The starting design is a 68-residue helical minibinder that rests its first and third helices against spermidine N(1)-acetyltransferase from Vibrio. All structures here are computed, and every rise, fall or lack of change in affinity is likewise an estimate, not a measurement.

Target: MIIGKRIKLEELNADMVSDTYVAWLNDPKVNKYLESRYVSHTMETCKDFVQSVQDDENSVMFAIFELESGTHIGNVKLAEINRRYKRAEIGILIGDQNVWGRGYAREAIQLLEEYAKSQLSLRRITAGCYDCNERSVSLFESMGYKREGVFVEHFIFEGRYVDSIRMGKLI

Starting binder: MSADEFFRALLREARRMYREMKSYEEFKRAAERKLREASGGNSETYREYRKIKEKALIIFLLLWASAA

On the binder's first helix, Arg15 and Arg19 form salt bridges with the target's Asp56 and Glu80. On its third, Ile58, Ile59, Leu61 and Leu62 cover a patch that includes the target's Val39 and Phe49. Below, mutated residues are always the binder's, and the partners they touch are the target's.

The first step changes Leu63 to Asp, on the third helix, where the leucine's backbone hydrogen-bonds to Lys77. Predicted affinity decreases sharply. No reliable binding arrangement emerges, perhaps because a charge is costly to bury here.

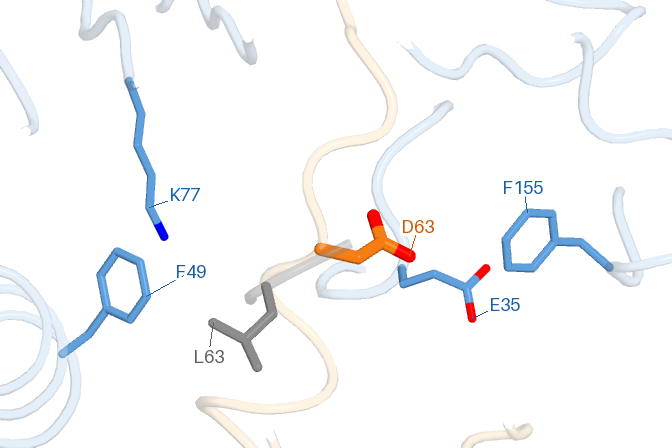
Leu63 to Asp near Phe49 and Lys77, with the old side chain gray, the new one orange and target residues blue. Here and below, any dashes link polar atoms that lie close in one sampled model; some don't hold up in repeat predictions, and the text doesn't count them.

Next come Met21 to Arg and Ala68 to Asn, both in loops. Met21 lies against Phe151, and the backbone of Ala68 hydrogen-bonds to Tyr21. The pair is expected to enhance affinity and becomes the best design so far. Arg21 keeps Phe151 and adds a salt bridge to Glu89, despite the like charge of nearby Arg166. Asn68 contacts Leu93 and hydrogen-bonds to the Ile94 backbone. Either mutation could be responsible.

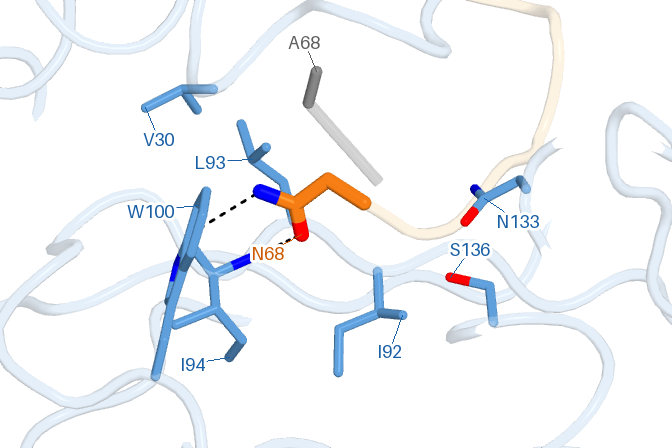
Ala68 to Asn near Leu93 and Ile94, with the old binder overlaid on the new pose.

Trp64 to Leu replaces a third-helix ring that touches Glu35, His154 and Phe155. The calculation strongly disfavors it. The complex has no dependable pose, suggesting that this design relies on the ring's broad surface.

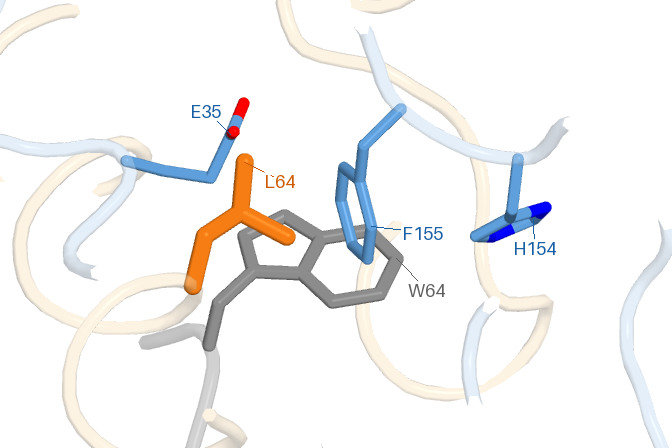
Trp64 to Leu beside Glu35, His154 and Phe155.

Ala67 to Ser alters the end of that helix, where alanine meets Phe140 and its backbone bonds to Asn133 and Ser136. Predicted affinity is essentially unchanged, so alanine stays. Serine keeps Phe140 and Asn133 but trades the Ser136 bond for one to the Ile92 backbone, apparently an even exchange.

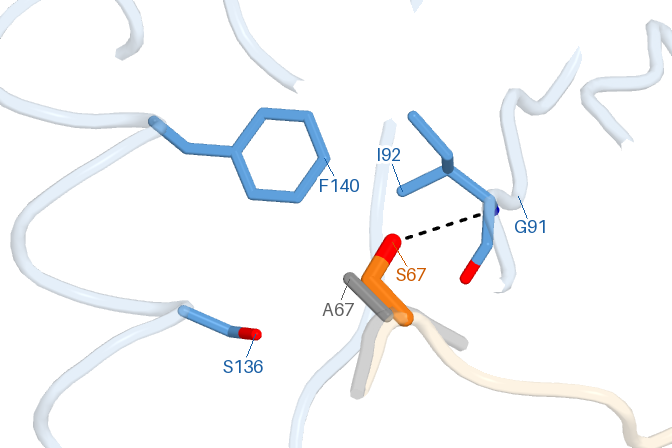
Ala67 to Ser near Ile92, Ser136 and Phe140.

The following step combines Ile59 to Lys with Leu61 to Met. Ile59 rests on Phe49, and Leu61 on Glu35, Ser36 and Val39. Predicted affinity is much lower. The binder finds no convincing placement; a charge against Phe49 is a plausible cause, but the methionine may contribute.

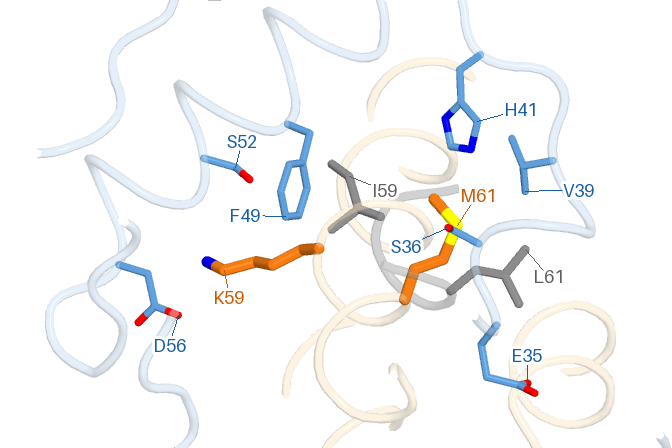
Ile59 to Lys and Leu61 to Met near Ser36, Val39 and Phe49.

Ala67 to Arg returns to the site beside Asn133, Ser136 and Phe140. This is expected to reduce affinity greatly. The pose becomes uncertain, probably because a space that accepts alanine or serine cannot hold a long, charged side chain.

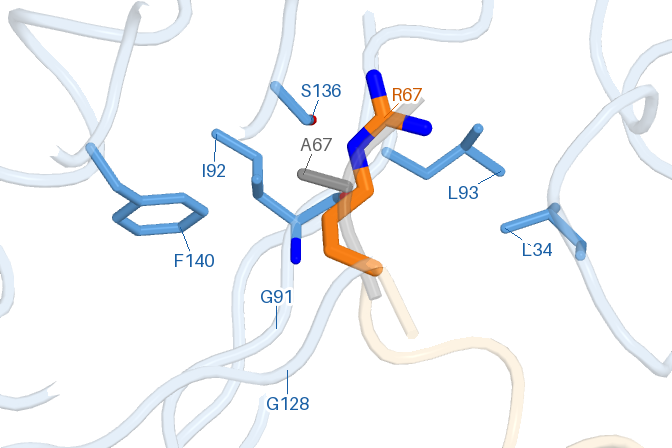
Ala67 to Arg near Ile92, Ser136 and Phe140.

Leu63 to Met changes a residue that now only grazes Phe49 and Lys77. Predicted affinity increases, and methionine is carried forward. Its backbone bonds to Lys77, while Ile59 gains contact with Asp48 and Arg15 bonds to the Ser52 backbone. A flexible side chain without aspartate's charge may let the helix settle better.

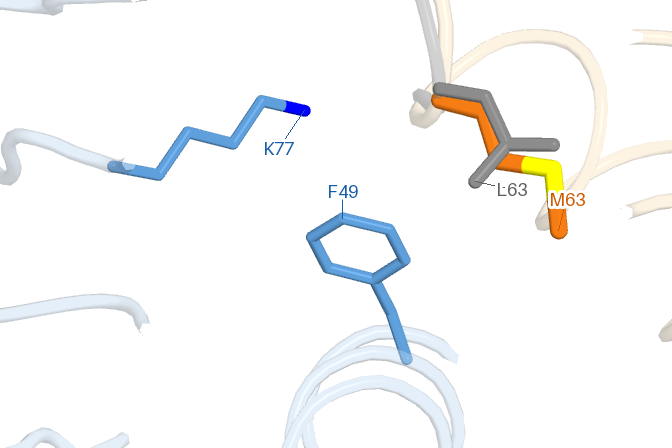
Leu63 to Met beside Phe49 and Lys77.

Arg21 to Asn replaces the residue that pairs with Glu89 close to Arg166. Predicted affinity is lower. Asparagine touches Phe151 but cannot form the salt bridge, which seems worth more than relief from the neighboring positive charge.

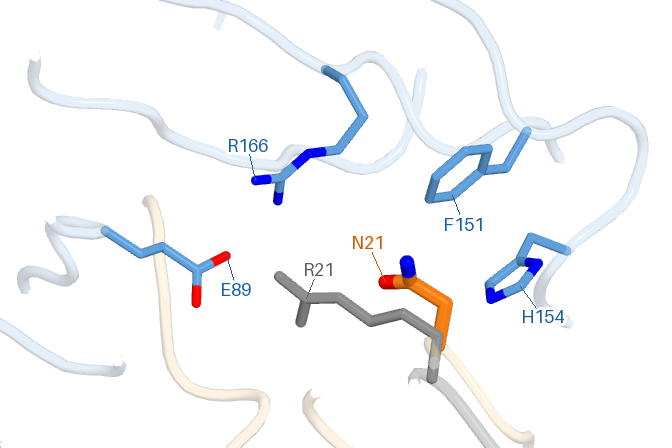
Arg21 to Asn near Glu89, Phe151 and Arg166.

Arg15 to Glu is then tried with Ala67 to Val. Arg15 engages Asp56 and the Ser52 backbone, while Ala67 still sits by Asn133, Ser136 and Phe140. The combination is heavily disfavored by the calculation. With no trustworthy pose to inspect, repulsion from Asp56 and crowding by the branched valine both remain possible explanations.

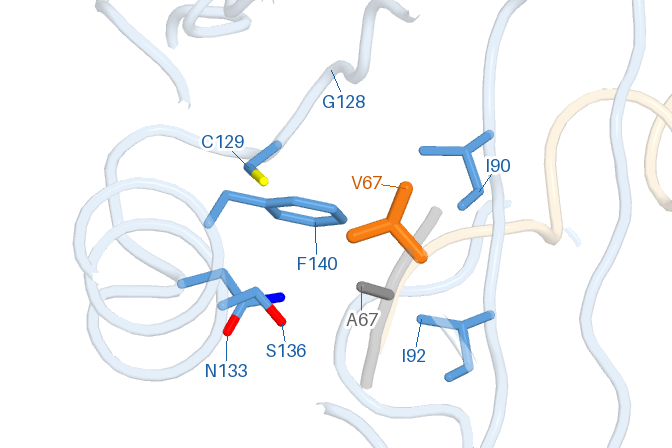
Ala67 to Val near Asn133, Ser136 and Phe140.

Ala65 to Asp lengthens a third-helix residue that scarcely reaches Lys77 and Gly91. Predicted affinity is higher, making this the best design so far. Aspartate lies against Leu34 and hydrogen-bonds to the Ser36 side chain and the backbones of Glu35 and Ser36. Carboxylates are good acceptors for exposed backbone NH groups, which probably explains the gain. The pose also shifts: Asn68 pairs with the Gly128 backbone, and Met63 lets go of Lys77.

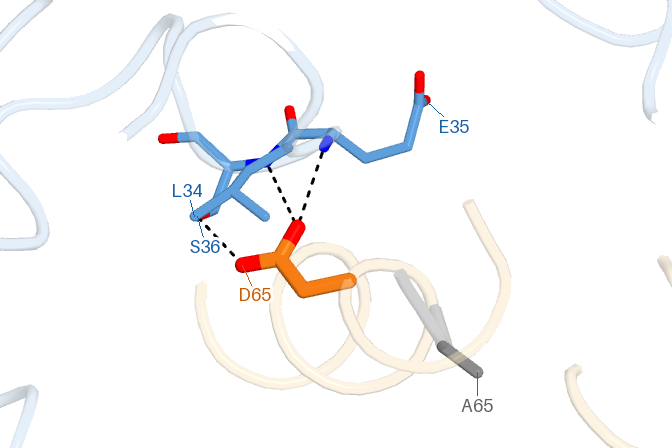
Ala65 to Asp by Leu34, Glu35 and Ser36, with the old binder overlaid on the new pose.

Leu61 to Pro accompanies Asn68 to Val. Leu61 touches Glu35 and Ser36; Asn68 touches Tyr130 and bonds to the backbones of Tyr33 and Gly128. Together they are expected to reduce affinity substantially. Proline retains both contacts, but valine merely brushes Asn133. The lost hydrogen bonds, proline's tendency to disrupt a helix, or both may be to blame.

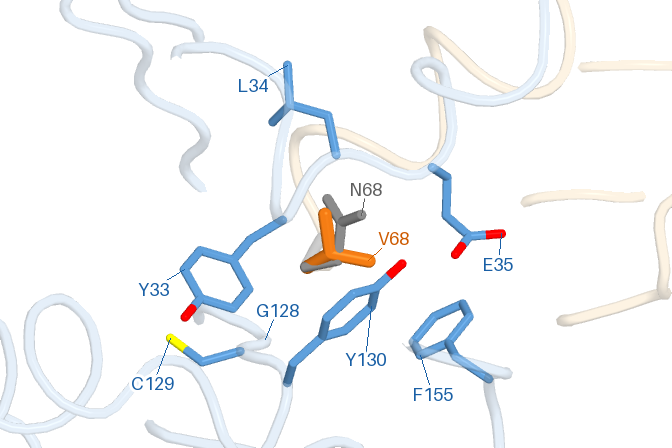
Asn68 to Val near Tyr33, Gly128 and Tyr130.

Trp64 to Leu is tried again, now with Met63 and Asp65 present and the ring still against Glu35, His154 and Phe155. Predicted affinity increases, and leucine is kept. It touches only Glu35, but Leu61 regains Val39 and Asn68 hydrogen-bonds to Tyr130. Perhaps Asp65 now anchors the region, freeing a smaller residue to improve the fit. The same mutation can have opposite predicted effects in different backgrounds.

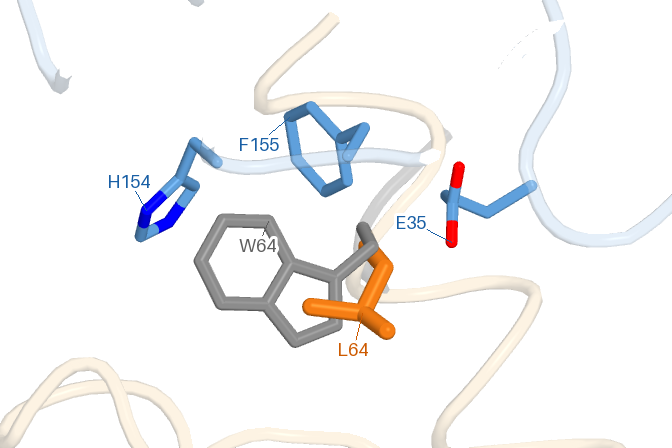
Trp64 to Leu in the Asp65 background, beside Glu35, His154 and Phe155.

On the first helix, Arg19 to Asn shortens a side chain that now lies against Glu80 without a salt bridge. The calculation disfavors the change. Asparagine still touches Glu80 and Arg21 gains a salt bridge to it, but Tyr18 loses that partner and Asn68 loses its new Tyr130 bond. Arginine's length and charge may help position its neighbors.

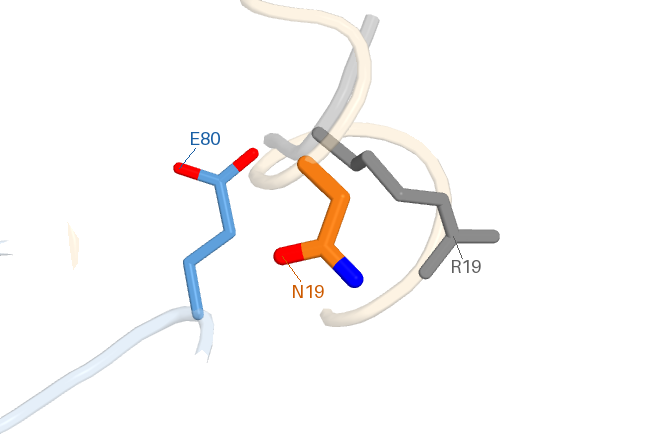
Arg19 to Asn beside Glu80.

The next step pairs Leu62 to Glu with Asp65 to Asn. Leu62 nestles among Leu25, Ser36, His41 and Phe49, and Asp65 bonds to Glu35 and Ser36. Predicted affinity decreases markedly. Asn65 preserves those hydrogen bonds, whereas Glu62 retains only His41 and Phe49, and Lys55 loses a salt bridge to Glu44. A charge in this largely nonpolar pocket is the likelier culprit, though neither mutation is tested alone.

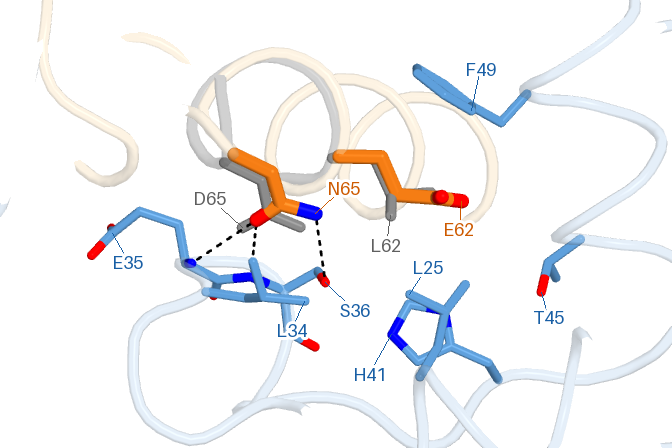
Leu62 to Glu and Asp65 to Asn near Leu25, Ser36, His41 and Phe49.

Arg19 to Glu reverses the charge resting against Glu80. This is expected to reduce affinity. The contact survives, but again Arg21 picks up Glu80 and Tyr18 loses it. Since neutral asparagine also fares worse, losing arginine may matter more than adding repulsion.

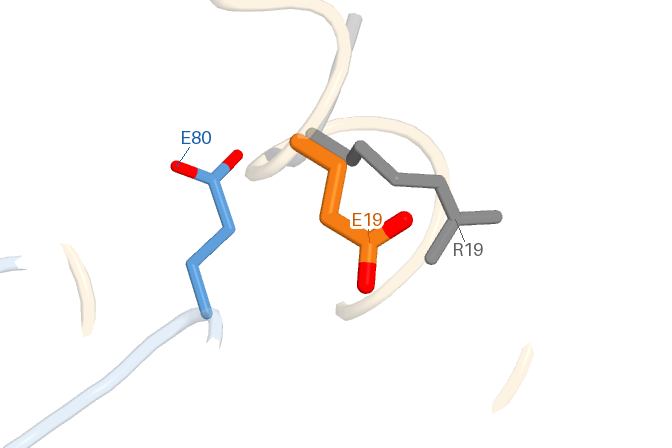
Arg19 to Glu beside Glu80.

Ala67 to Ser is revisited, with the alanine backbone now bonded to Arg166. Predicted affinity holds about level, and alanine remains. Serine keeps that bond, as might be expected for an interaction made by the backbone.

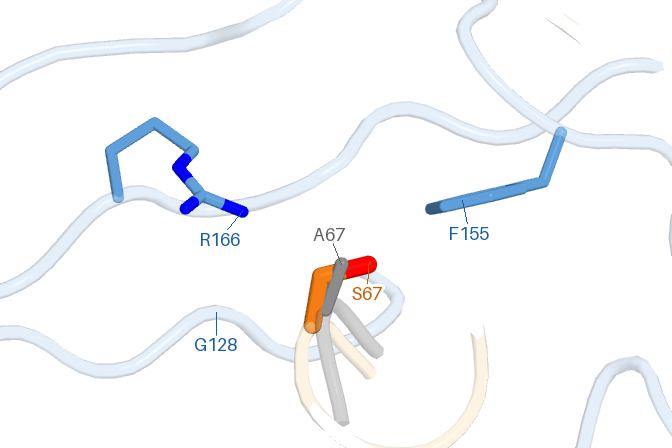
Ala67 to Ser near Gly128, Phe155 and Arg166.

Tyr18 to Arg replaces a first-helix ring that touches Glu80 and hydrogen-bonds to Glu89. The calculation has no clear preference, so tyrosine is retained. Arginine forms salt bridges with both glutamates, but Ile59 loses Ser52, Ala67 loses Arg166 and Asn68 loses Tyr33, possibly cancelling the benefit.

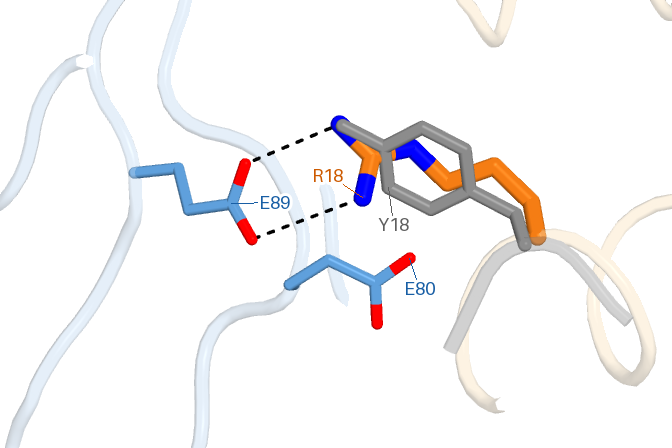
Tyr18 to Arg beside Glu80 and Glu89.

Arg15 to Asn changes the partner of Asp56 and the Ser52 backbone, this time on its own. Predicted affinity is far lower. Asparagine hardly reaches Asp56 or Glu80, suggesting that the site needs arginine's reach and positive charge.

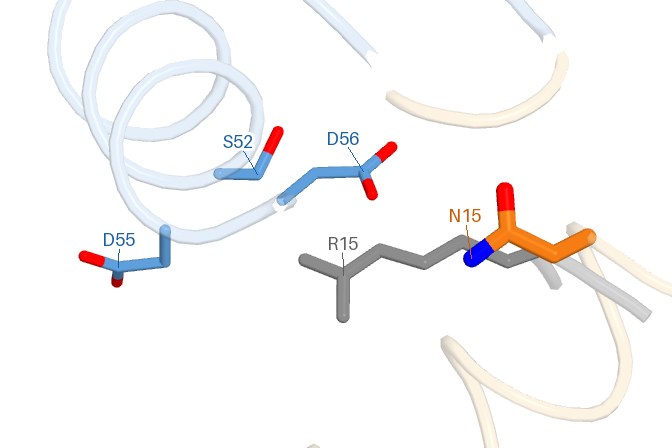
Arg15 to Asn near Ser52, Asp55 and Asp56.

Leu64 to Val shortens the side chain lying on Glu35. Predicted affinity decreases. Valine keeps Glu35 and adds Phe155, but Asp65 packs less against Ser36, Ala67 loses Arg166 and Asn68 trades Gly128 for Ile92. Branching close to the backbone suits helices poorly and may unsettle the binder's tail.

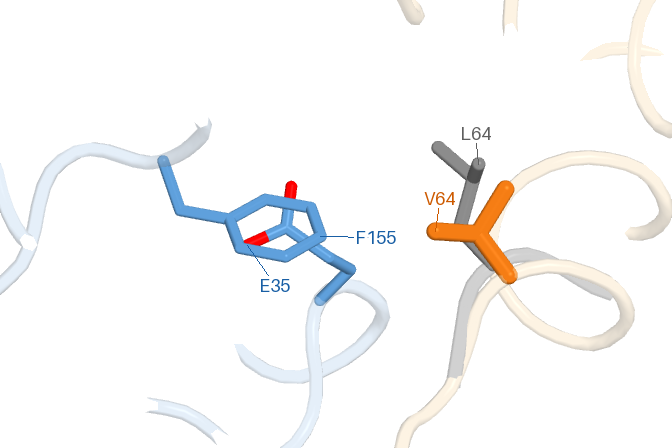
Leu64 to Val beside Glu35 and Phe155.

The best design overall carries Met21 to Arg, Leu63 to Met, Trp64 to Leu, Ala65 to Asp and Ala68 to Asn. Its predicted affinity is much higher than at the start, and its interface is modelled with confidence.

Final binder: MSADEFFRALLREARRMYRERKSYEEFKRAAERKLREASGGNSETYREYRKIKEKALIIFLLMLDSAN

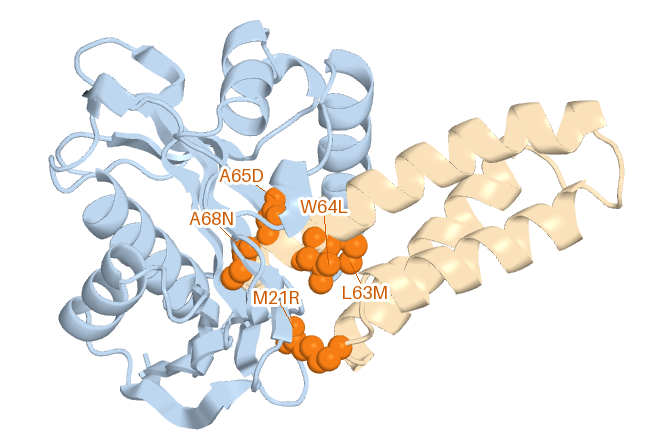
The final complex, with the target pale blue, the binder pale orange and side chains that differ from the start as orange spheres.

Against this target, the predictions favor long, positive side chains facing its acidic residues: Arg15 at Asp56 above all, Arg19 at Glu80 and Arg21 at Glu89, with tyrosine or arginine at binder position 18. Along the third helix, they favor keeping Ile58, Ile59, Leu61 and Leu62 nonpolar over the Val39 and Phe49 patch, though the evidence there comes from contacts and paired mutations. They prefer methionine at 63, aspartate at 65 to hydrogen-bond with Glu35 and Ser36, and a small residue at 67. Asn68 supplies polar contacts to Tyr33, Gly128 and Tyr130, although its contribution is never isolated. Leucine at 64 is favored only with Met63 and Asp65 in place. The calculations argue against shortening the arginines, putting aspartate at 63, valine at 64 or arginine at 67, and, less certainly, adding charge or proline to the nonpolar face of the third helix.